A tyrosine on one of the target's helices stood out at this site, with all three CDR loops of the starting nanobody gathered around it. The target was a gluconate 2-dehydrogenase subunit 3 family protein from Sphingomonadales, or possibly one domain of it. All structures and binding outcomes were computer predictions, not measurements.

Target sequence: MHMKTRRQFMRKKMMSIALATVSAAGLISQAAPVLAQSAPATQPTRYSVETTLVGKLLDDPAAAAVLKQHIPTVYANEQFQSAGRNLTLKDIQQYEPEALSDENLAKIQATLDKLPVKN

Starting nanobody: QVQLQESGGGLVQPGGSLRLSCAASGFTVSTNILSWVRQAPGEGREWVSFILPGTGYKYYADSVKGRFTIARDNVKNTLYLLMDSLKSDDTAVYYCAKHYNNRLFNNPFYWGQGTQVTVSS

Predicted starting complex, target first:
């Protein structure tokens, strides 16, 4: 087992790229911001991975549990618990691309959307 | 090779001011996440301030907010920490840190050797 053929390696890379592209594009497109779909003029403020500060999420035990569930290593990081409070998850994404992939942000958003609205 | 060289520490009285410098080589300060971290005697490290590339967003710990300012000089390729209204609690070794691969909350950093700040009445 000392080598893969050049063609076999290319197939794996092409499949991985295609899967990643479809997953990322599909998840991002299909997970378009729920805030854009909230039409009623009197809707209370909803949590958004793009616009809500992490500090507001952490101050709500239900929202904090969503973060602990989906990004447990980042959640446990002391600097996230302090310095991260002044950033959104979207702001952090480019600096934590594995934990905050487009797919994982969409999952977090969907879970946050199930929470009771906070005023 | 990535290198960070801190300077500008010293002995200062409470209420005084200092400017710390971190001369960078092997990378550009404008495209990297950079931090100031301090460690007081017998204590853990405290993440004092950081600056993000691009937007230039600046974070400050609550203990220093309003008194310290992080800045970078892209011409000199240098990071600064401007420290005003210094208190005895600010006594520490101050380190400049470059975040590995621009990861904000992942622990690998490139560290300088540190510069001592002593605030003593």
């Amino acid at each position: 087992m000392h080598m893969k053929t050049r063609r076999q390696f290319m197939r794996k890379k092409m499949m991985s790229i295609a899967l990643a592209t479809v997953s990322a594009a599909g998840l991002i497109s299909q997970a378009a911001p729920v805030l854009a779909q909230s039409a009623p003029a009197t809707q209370p403020t909803r949590y958004s991975v793009e616009t809500t500060l992490v500090g507001k999420l952490l101050d709500d035990p239900a929202a904090a549990a969503v973060l602990k569930q989906h990004i447990p290593t980042v959640y446990a990081n002391e600097q996230f618990q302090s310095a991260g409070r002044n950033l959104t998850l979207k702001d952090i994404q480019q600096y934590e691309p594995e934990a905050l992939s487009d797919e994982n942000l969409a999952k977090i958003q969907a879970t946050l959307d199930k929470l009771p609205v906070k005023n | 090779q990535v290198q960070l060289q801190e300077s500008g520490g010293g002995l200062v009285q409470p209420g005084g001011s200092l400017r710390l410098s971190c001369a960078a080589s092997g990378f550009t300060v404008s495209t990297n996440i950079l931090s100031w971290v301090r460690q007081a005697p017998g204590e853990g490290r405290e993440w004092v301030s950081f600056i993000l590339p691009g937007t230039g967003y600046k974070y400050y710990a609550d203990s220093v907010k309003g008194r310290f300012t992080i800045a970078r000089d892209n011409v000199k390729n240098t990071l600064y920490l401007l420290m005003d209204s210094l208190k005895s609690d600010d006594t520490a070794v101050y380190y400049c840190a470059k975040h590995y691969n621009n990861r904000l909350f992942n622990n690998p950093f490139y560290w300088g050797q540190g510069t001592q700040v002593t605030v003593s009445s």

Numbering ran sequentially along each chain, without an antibody scheme. Binder I33, L52, P53 and L104 surrounded the tyrosine, target Y95, while binder F105 lay among target N77, Q79, F80, G84, I92 and E96. All mutations were in the binder, and each variant was made from and compared with the reference, the best design so far.

## Variant 1

The mutations were I to V at position 33, which rested against target Y95, and P to E at position 108, which had no stable contact. Introducing them was predicted to raise binding greatly, and both were carried forward. V33 still met Y95, and E108 made no steady contact. Binder N107 gained a hydrogen bond to target N77, binder F105 reached target V74, and binder R103 lost its salt bridge to target E98. CDR3 may have settled differently, but neither mutation could be credited alone.

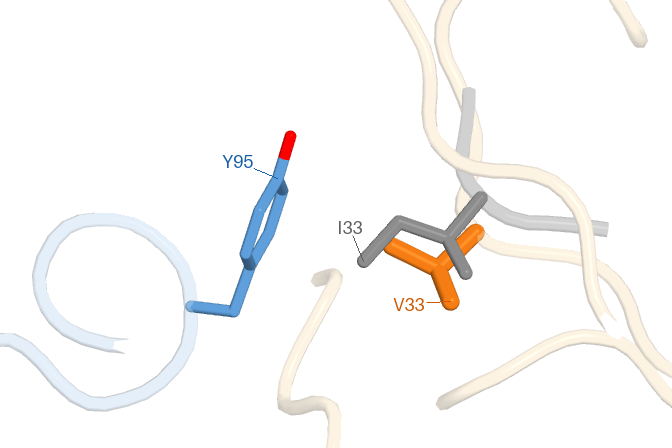
I to V at position 33 beside target Y95, with the old side chain gray, the new one orange and the target blue. Each close-up shows one of several predicted models, with close polar atoms joined by dashes; the text goes by what most predictions agree on, which may be fewer bonds.

## Variant 2

S to G at position 30, outside the contact surface, accompanied N to S at position 106, which grazed target N77 and E96. For predicted binding, the pair was beneficial, and this variant became the reference. Contacts at both positions were unchanged, but binder P53 gained a backbone hydrogen bond to target Y95, perhaps through a small loop adjustment.

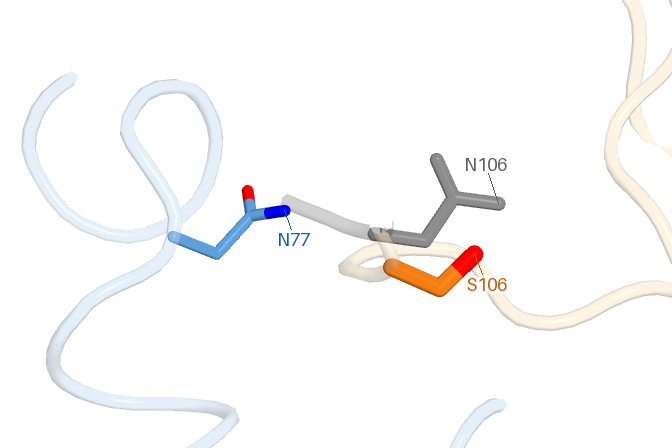
N to S at position 106 beside target N77.

## Variant 3

Y to M at position 57 replaced a ring lying on target L87. L to F at position 104 enlarged a residue that contacted target Y95 and hydrogen-bonded to it, backbone to backbone. The change badly hurt predicted binding. No reliable pose emerged, so crowding at 104 or loss of the ring at 57 remained conjecture.

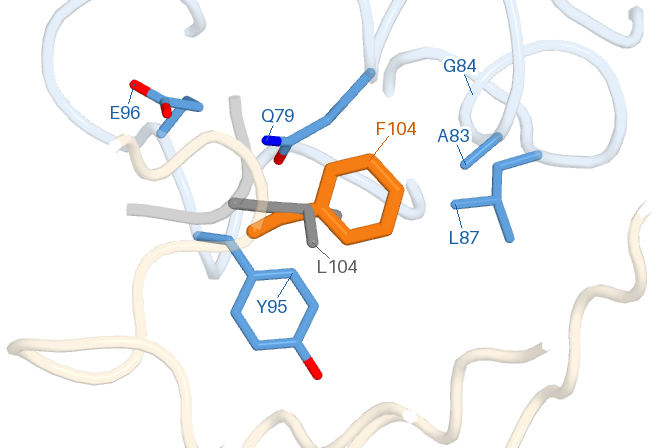
L to F at position 104 near target L87, Y95 and E96.

## Variant 4

Y to D at position 57, on target L87, came with F to L at position 105, in the pocket lined by target F80 and I92. Introducing both was predicted to lower binding sharply. The complex could not be modelled with confidence. A charge beside L87 or an underfilled pocket could have been responsible.

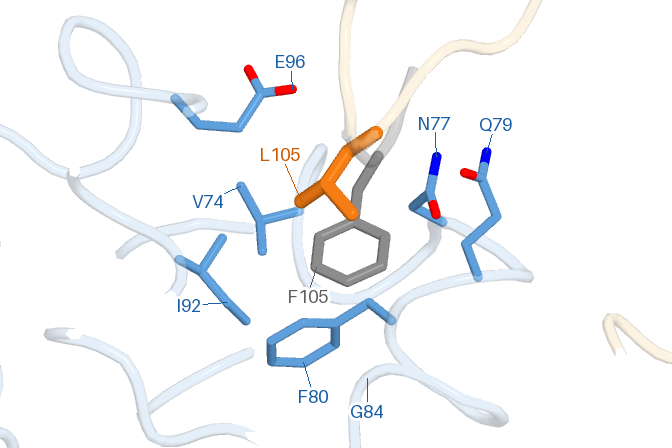
F to L at position 105 among target N77, F80 and I92.

## Variant 5

G to Y at position 54, which had no steady partner, was paired with F to Y at position 105, the pocket residue. For computed binding, this was very harmful. Y54 only brushed target Q94. Y105 kept the backbone hydrogen bonds to target N77 and E96, gaining contact with target V74 and losing G84. Burying a hydroxyl may have been costly, as may replacing a flexible glycine in CDR2.

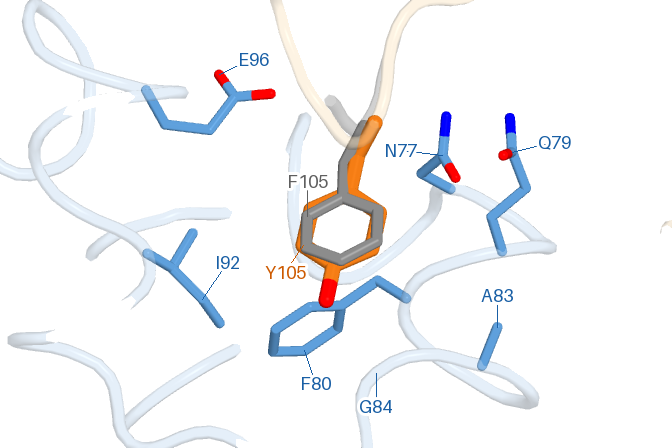
F to Y at position 105 among target F80, G84 and I92.

## Variant 6

The same noncontacting glycine and pocket residue were mutated, G to D at position 54 and F to I at position 105. The change severely hurt modelled binding and left no trustworthy pose. Branched isoleucine may have fitted poorly where a flat ring had been, although the glycine was again lost too.

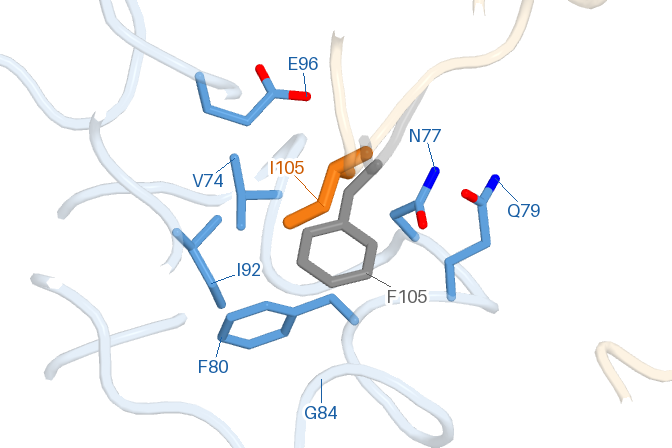
F to I at position 105 among target V74, F80 and I92.

## Variant 7

V to E at position 33 altered a contact with target Y95, and N to D at position 102 altered a residue that only skimmed it. Introducing the two was expected to lower binding greatly. The pose was uncertain. Added acids plausibly suited neither the aromatic ring nor the nearby target E96 and E98.

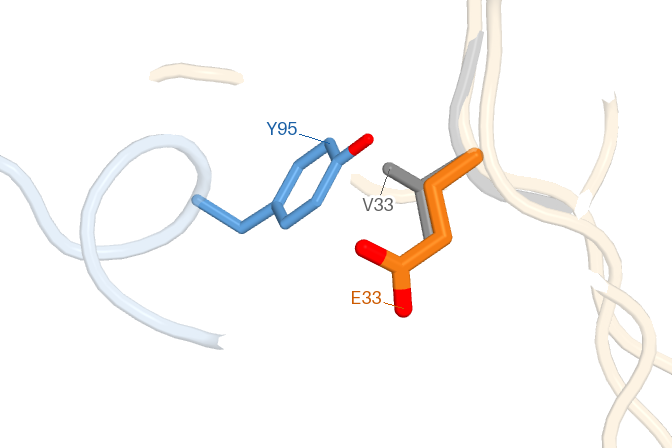
V to E at position 33 beside target Y95, with the variant laid onto the reference pose.

## Variant 8

Y to W at position 59, over target A83, was combined with F to R at position 105, in the pocket. For predicted binding, the combination was highly harmful, and no dependable pose was found. A charge among nonpolar pocket walls was a likely liability, though the bulkier tryptophan could have contributed.

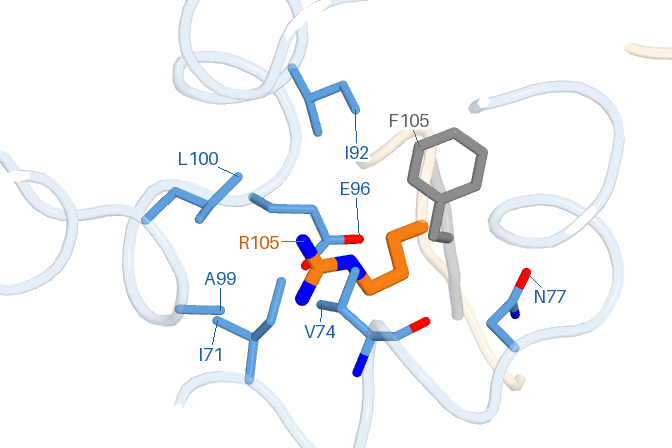
F to R at position 105, laid onto the reference pose, near target V74, I92 and E96.

## Variant 9

T to S at position 55, which lacked a stable contact, accompanied L to K at position 104, against target Y95. The change hurt predicted binding substantially. The binder could not be placed reliably. Lysine may have sacrificed leucine's nonpolar fit despite the acidic target residues nearby, but its effect was not isolated.

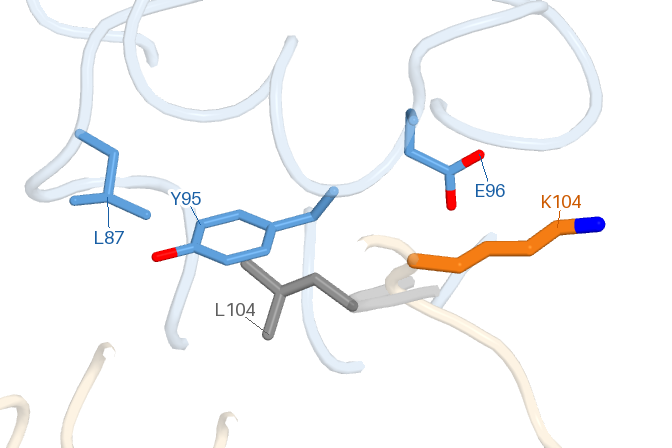
L to K at position 104 near target L87, Y95 and E96.

## Variant 10

L to Y at position 52 and Y to M at position 59 changed CDR2 residues resting on target Y95 and A83, respectively. Introducing them was predicted to lower binding steeply. No convincing pose resulted. Both substitutions altered side-chain shape, which may have spoiled the fit of CDR2.

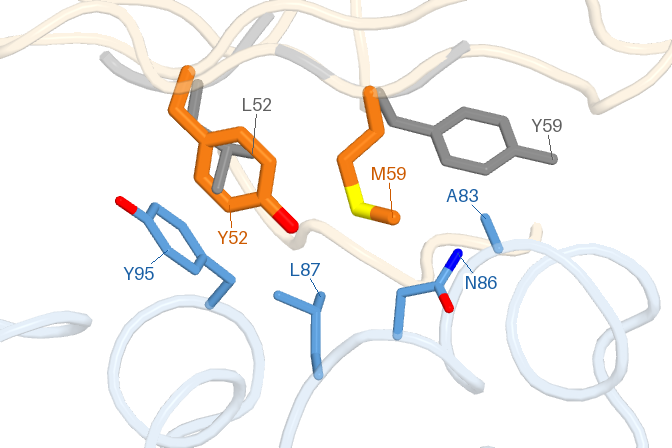
L to Y at position 52 and Y to M at position 59, laid onto the reference pose, near target A83 and Y95.

## Variant 11

L to S at position 52, on target Y95, came with Y to F at position 57, on target L87. For modelled binding, the pair was very harmful. S52 touched Y95 and hydrogen-bonded to it, and F57 reached both L87 and Y95, but binder P53 lost its backbone hydrogen bond. The new contacts apparently did not repay the loss of that bond, leucine's bulk or the tyrosine hydroxyl.

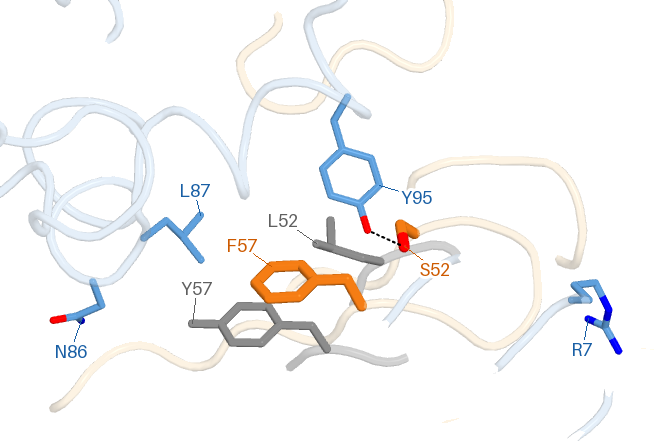
L to S at position 52 and Y to F at position 57 near target L87 and Y95.

## Variant 12

P to L at position 53 replaced a residue that met target Y95 through packing and a backbone hydrogen bond, while T to H at position 55 involved no steady contact. The change hurt predicted binding. L53 kept both interactions and H55 found no partner, but the pose shifted. Proline's rigidity may have helped to position the loop.

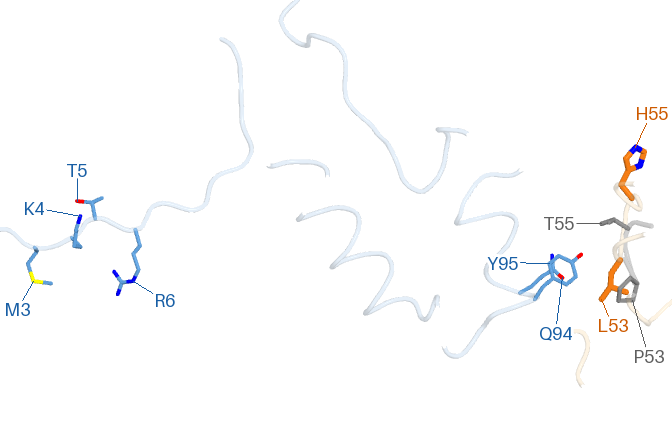
P to L at position 53 and T to H at position 55 near target Q94 and Y95.

## Variant 13

The mutations were L to M at position 52, against target Y95, and Y to F at position 59, against target A83. Introducing them was computed to lower binding greatly. Both contacts survived in a shifted pose, and so did not explain a loss this large.

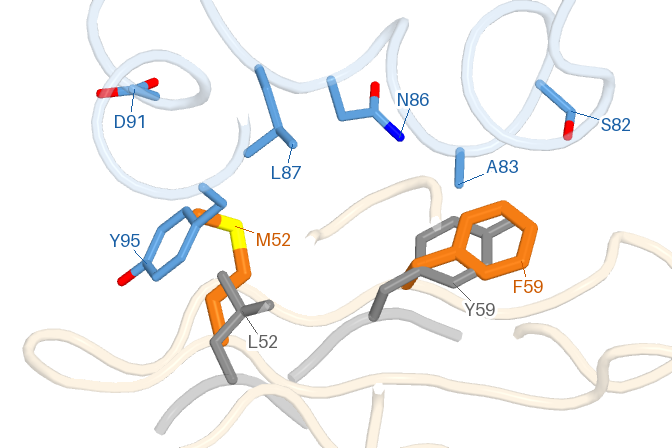
L to M at position 52 and Y to F at position 59 near target A83, L87 and Y95.

## Variant 14

G to D at position 54 and H to T at position 99 affected residues without stable target contacts. For predicted binding, they were strongly harmful. D54 grazed target Q94 and Y95, T99 made no steady contact, and binder P53 lost its hydrogen bond to Y95. Every variant replacing G54 had fared poorly, suggesting a role in loop shape, though each carried a second mutation.

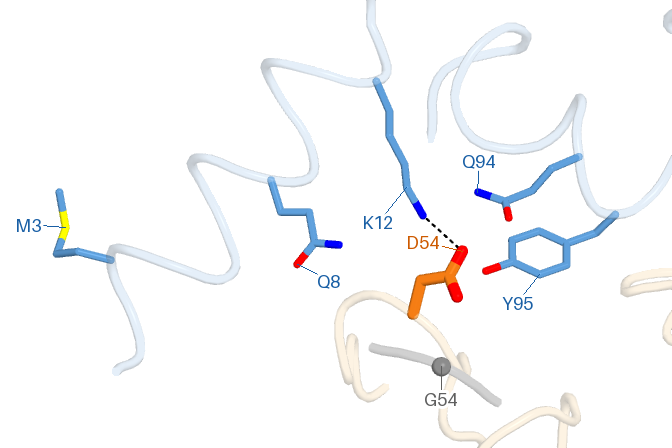
G to D at position 54 near target Q94 and Y95.

## Variant 15

P to L at position 53, on target Y95, was joined by R to Y at position 103, which formed a salt bridge with target E96. The change hurt computed binding severely. L53 kept its contacts in a shifted pose, while Y103 lay against target P97 and hydrogen-bonded to target E98. The larger drop than in variant 12, which shared L53, suggested that the salt bridge mattered.

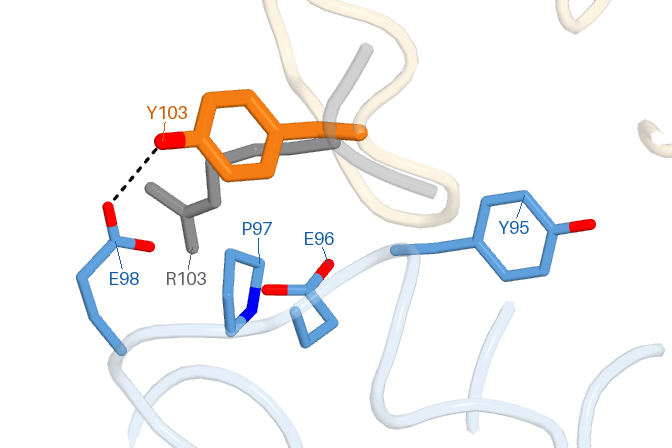
R to Y at position 103 near target E96, P97 and E98.

## Variant 16

P to Y at position 53 and L to Y at position 104 replaced two residues that each touched target Y95 and formed a backbone hydrogen bond with it. Introducing both was predicted to lower binding drastically. No reliable pose remained, possibly because two extra rings overcrowded Y95.

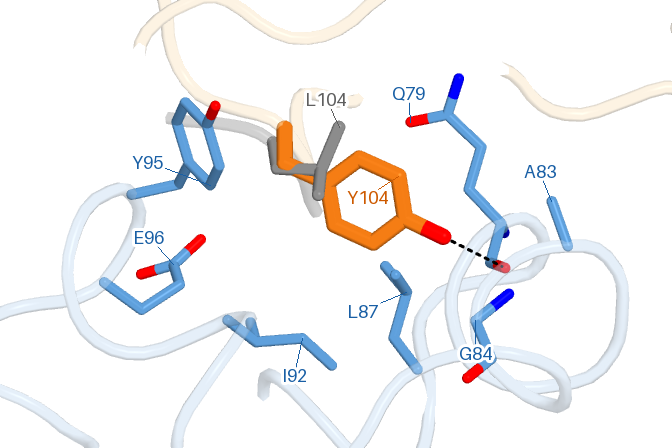
L to Y at position 104 near target L87, I92 and Y95.

## Variant 17

F to N at position 50, which covered target A83, accompanied N to M at position 102, at the edge of target Y95. For expected binding, this was very harmful. The pose was unresolved, but a small polar residue at 50 may have left A83 uncovered.

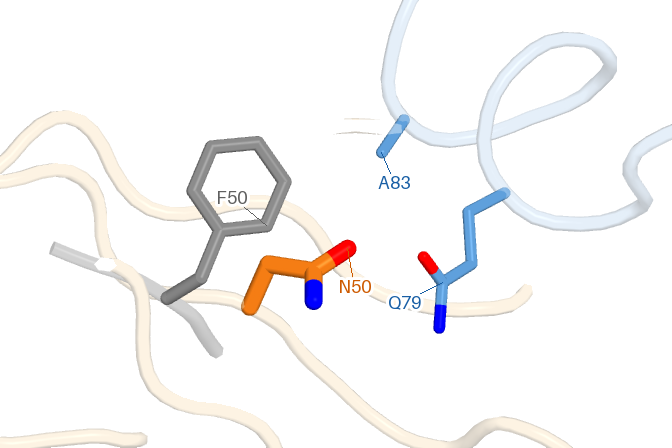
F to N at position 50 near target Q79 and A83.

## Final design and target preferences

Variant 2 was the best overall, with a confidently modelled interface and far better predicted binding than the start. It carried S to G at position 30, I to V at position 33, N to S at position 106 and P to E at position 108.

Final nanobody: QVQLQESGGGLVQPGGSLRLSCAASGFTVGTNVLSWVRQAPGEGREWVSFILPGTGYKYYADSVKGRFTIARDNVKNTLYLLMDSLKSDDTAVYYCAKHYNNRLFSNEFYWGQGTQVTVSS

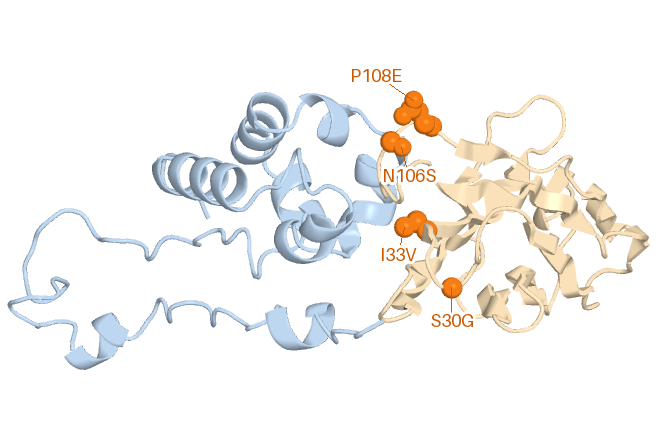
The final complex, with the target pale blue, the binder pale orange and side chains that differ from the start as orange spheres.

The predictions favored compact nonpolar residues around target Y95, namely binder V33, L52, P53 and L104, with backbone hydrogen bonds from the last two and glycine retained at 54. They favored phenylalanine at 105 in the pocket by target F80 and I92, and aromatic cover from binder W47 (never varied) on target Q79, F50 and Y59 on target A83, and Y57 on target L87. Binder R103 paired with target E96, and binder N107 hydrogen-bonded to target N77.

Because mutations came in pairs, single-position preferences remained inferences. With that caveat, the predictions favored avoiding charges or large rings in the cluster around Y95, any tested substitute for F105, loss of the R103 salt bridge, and even conservative changes to the CDR2 contacts.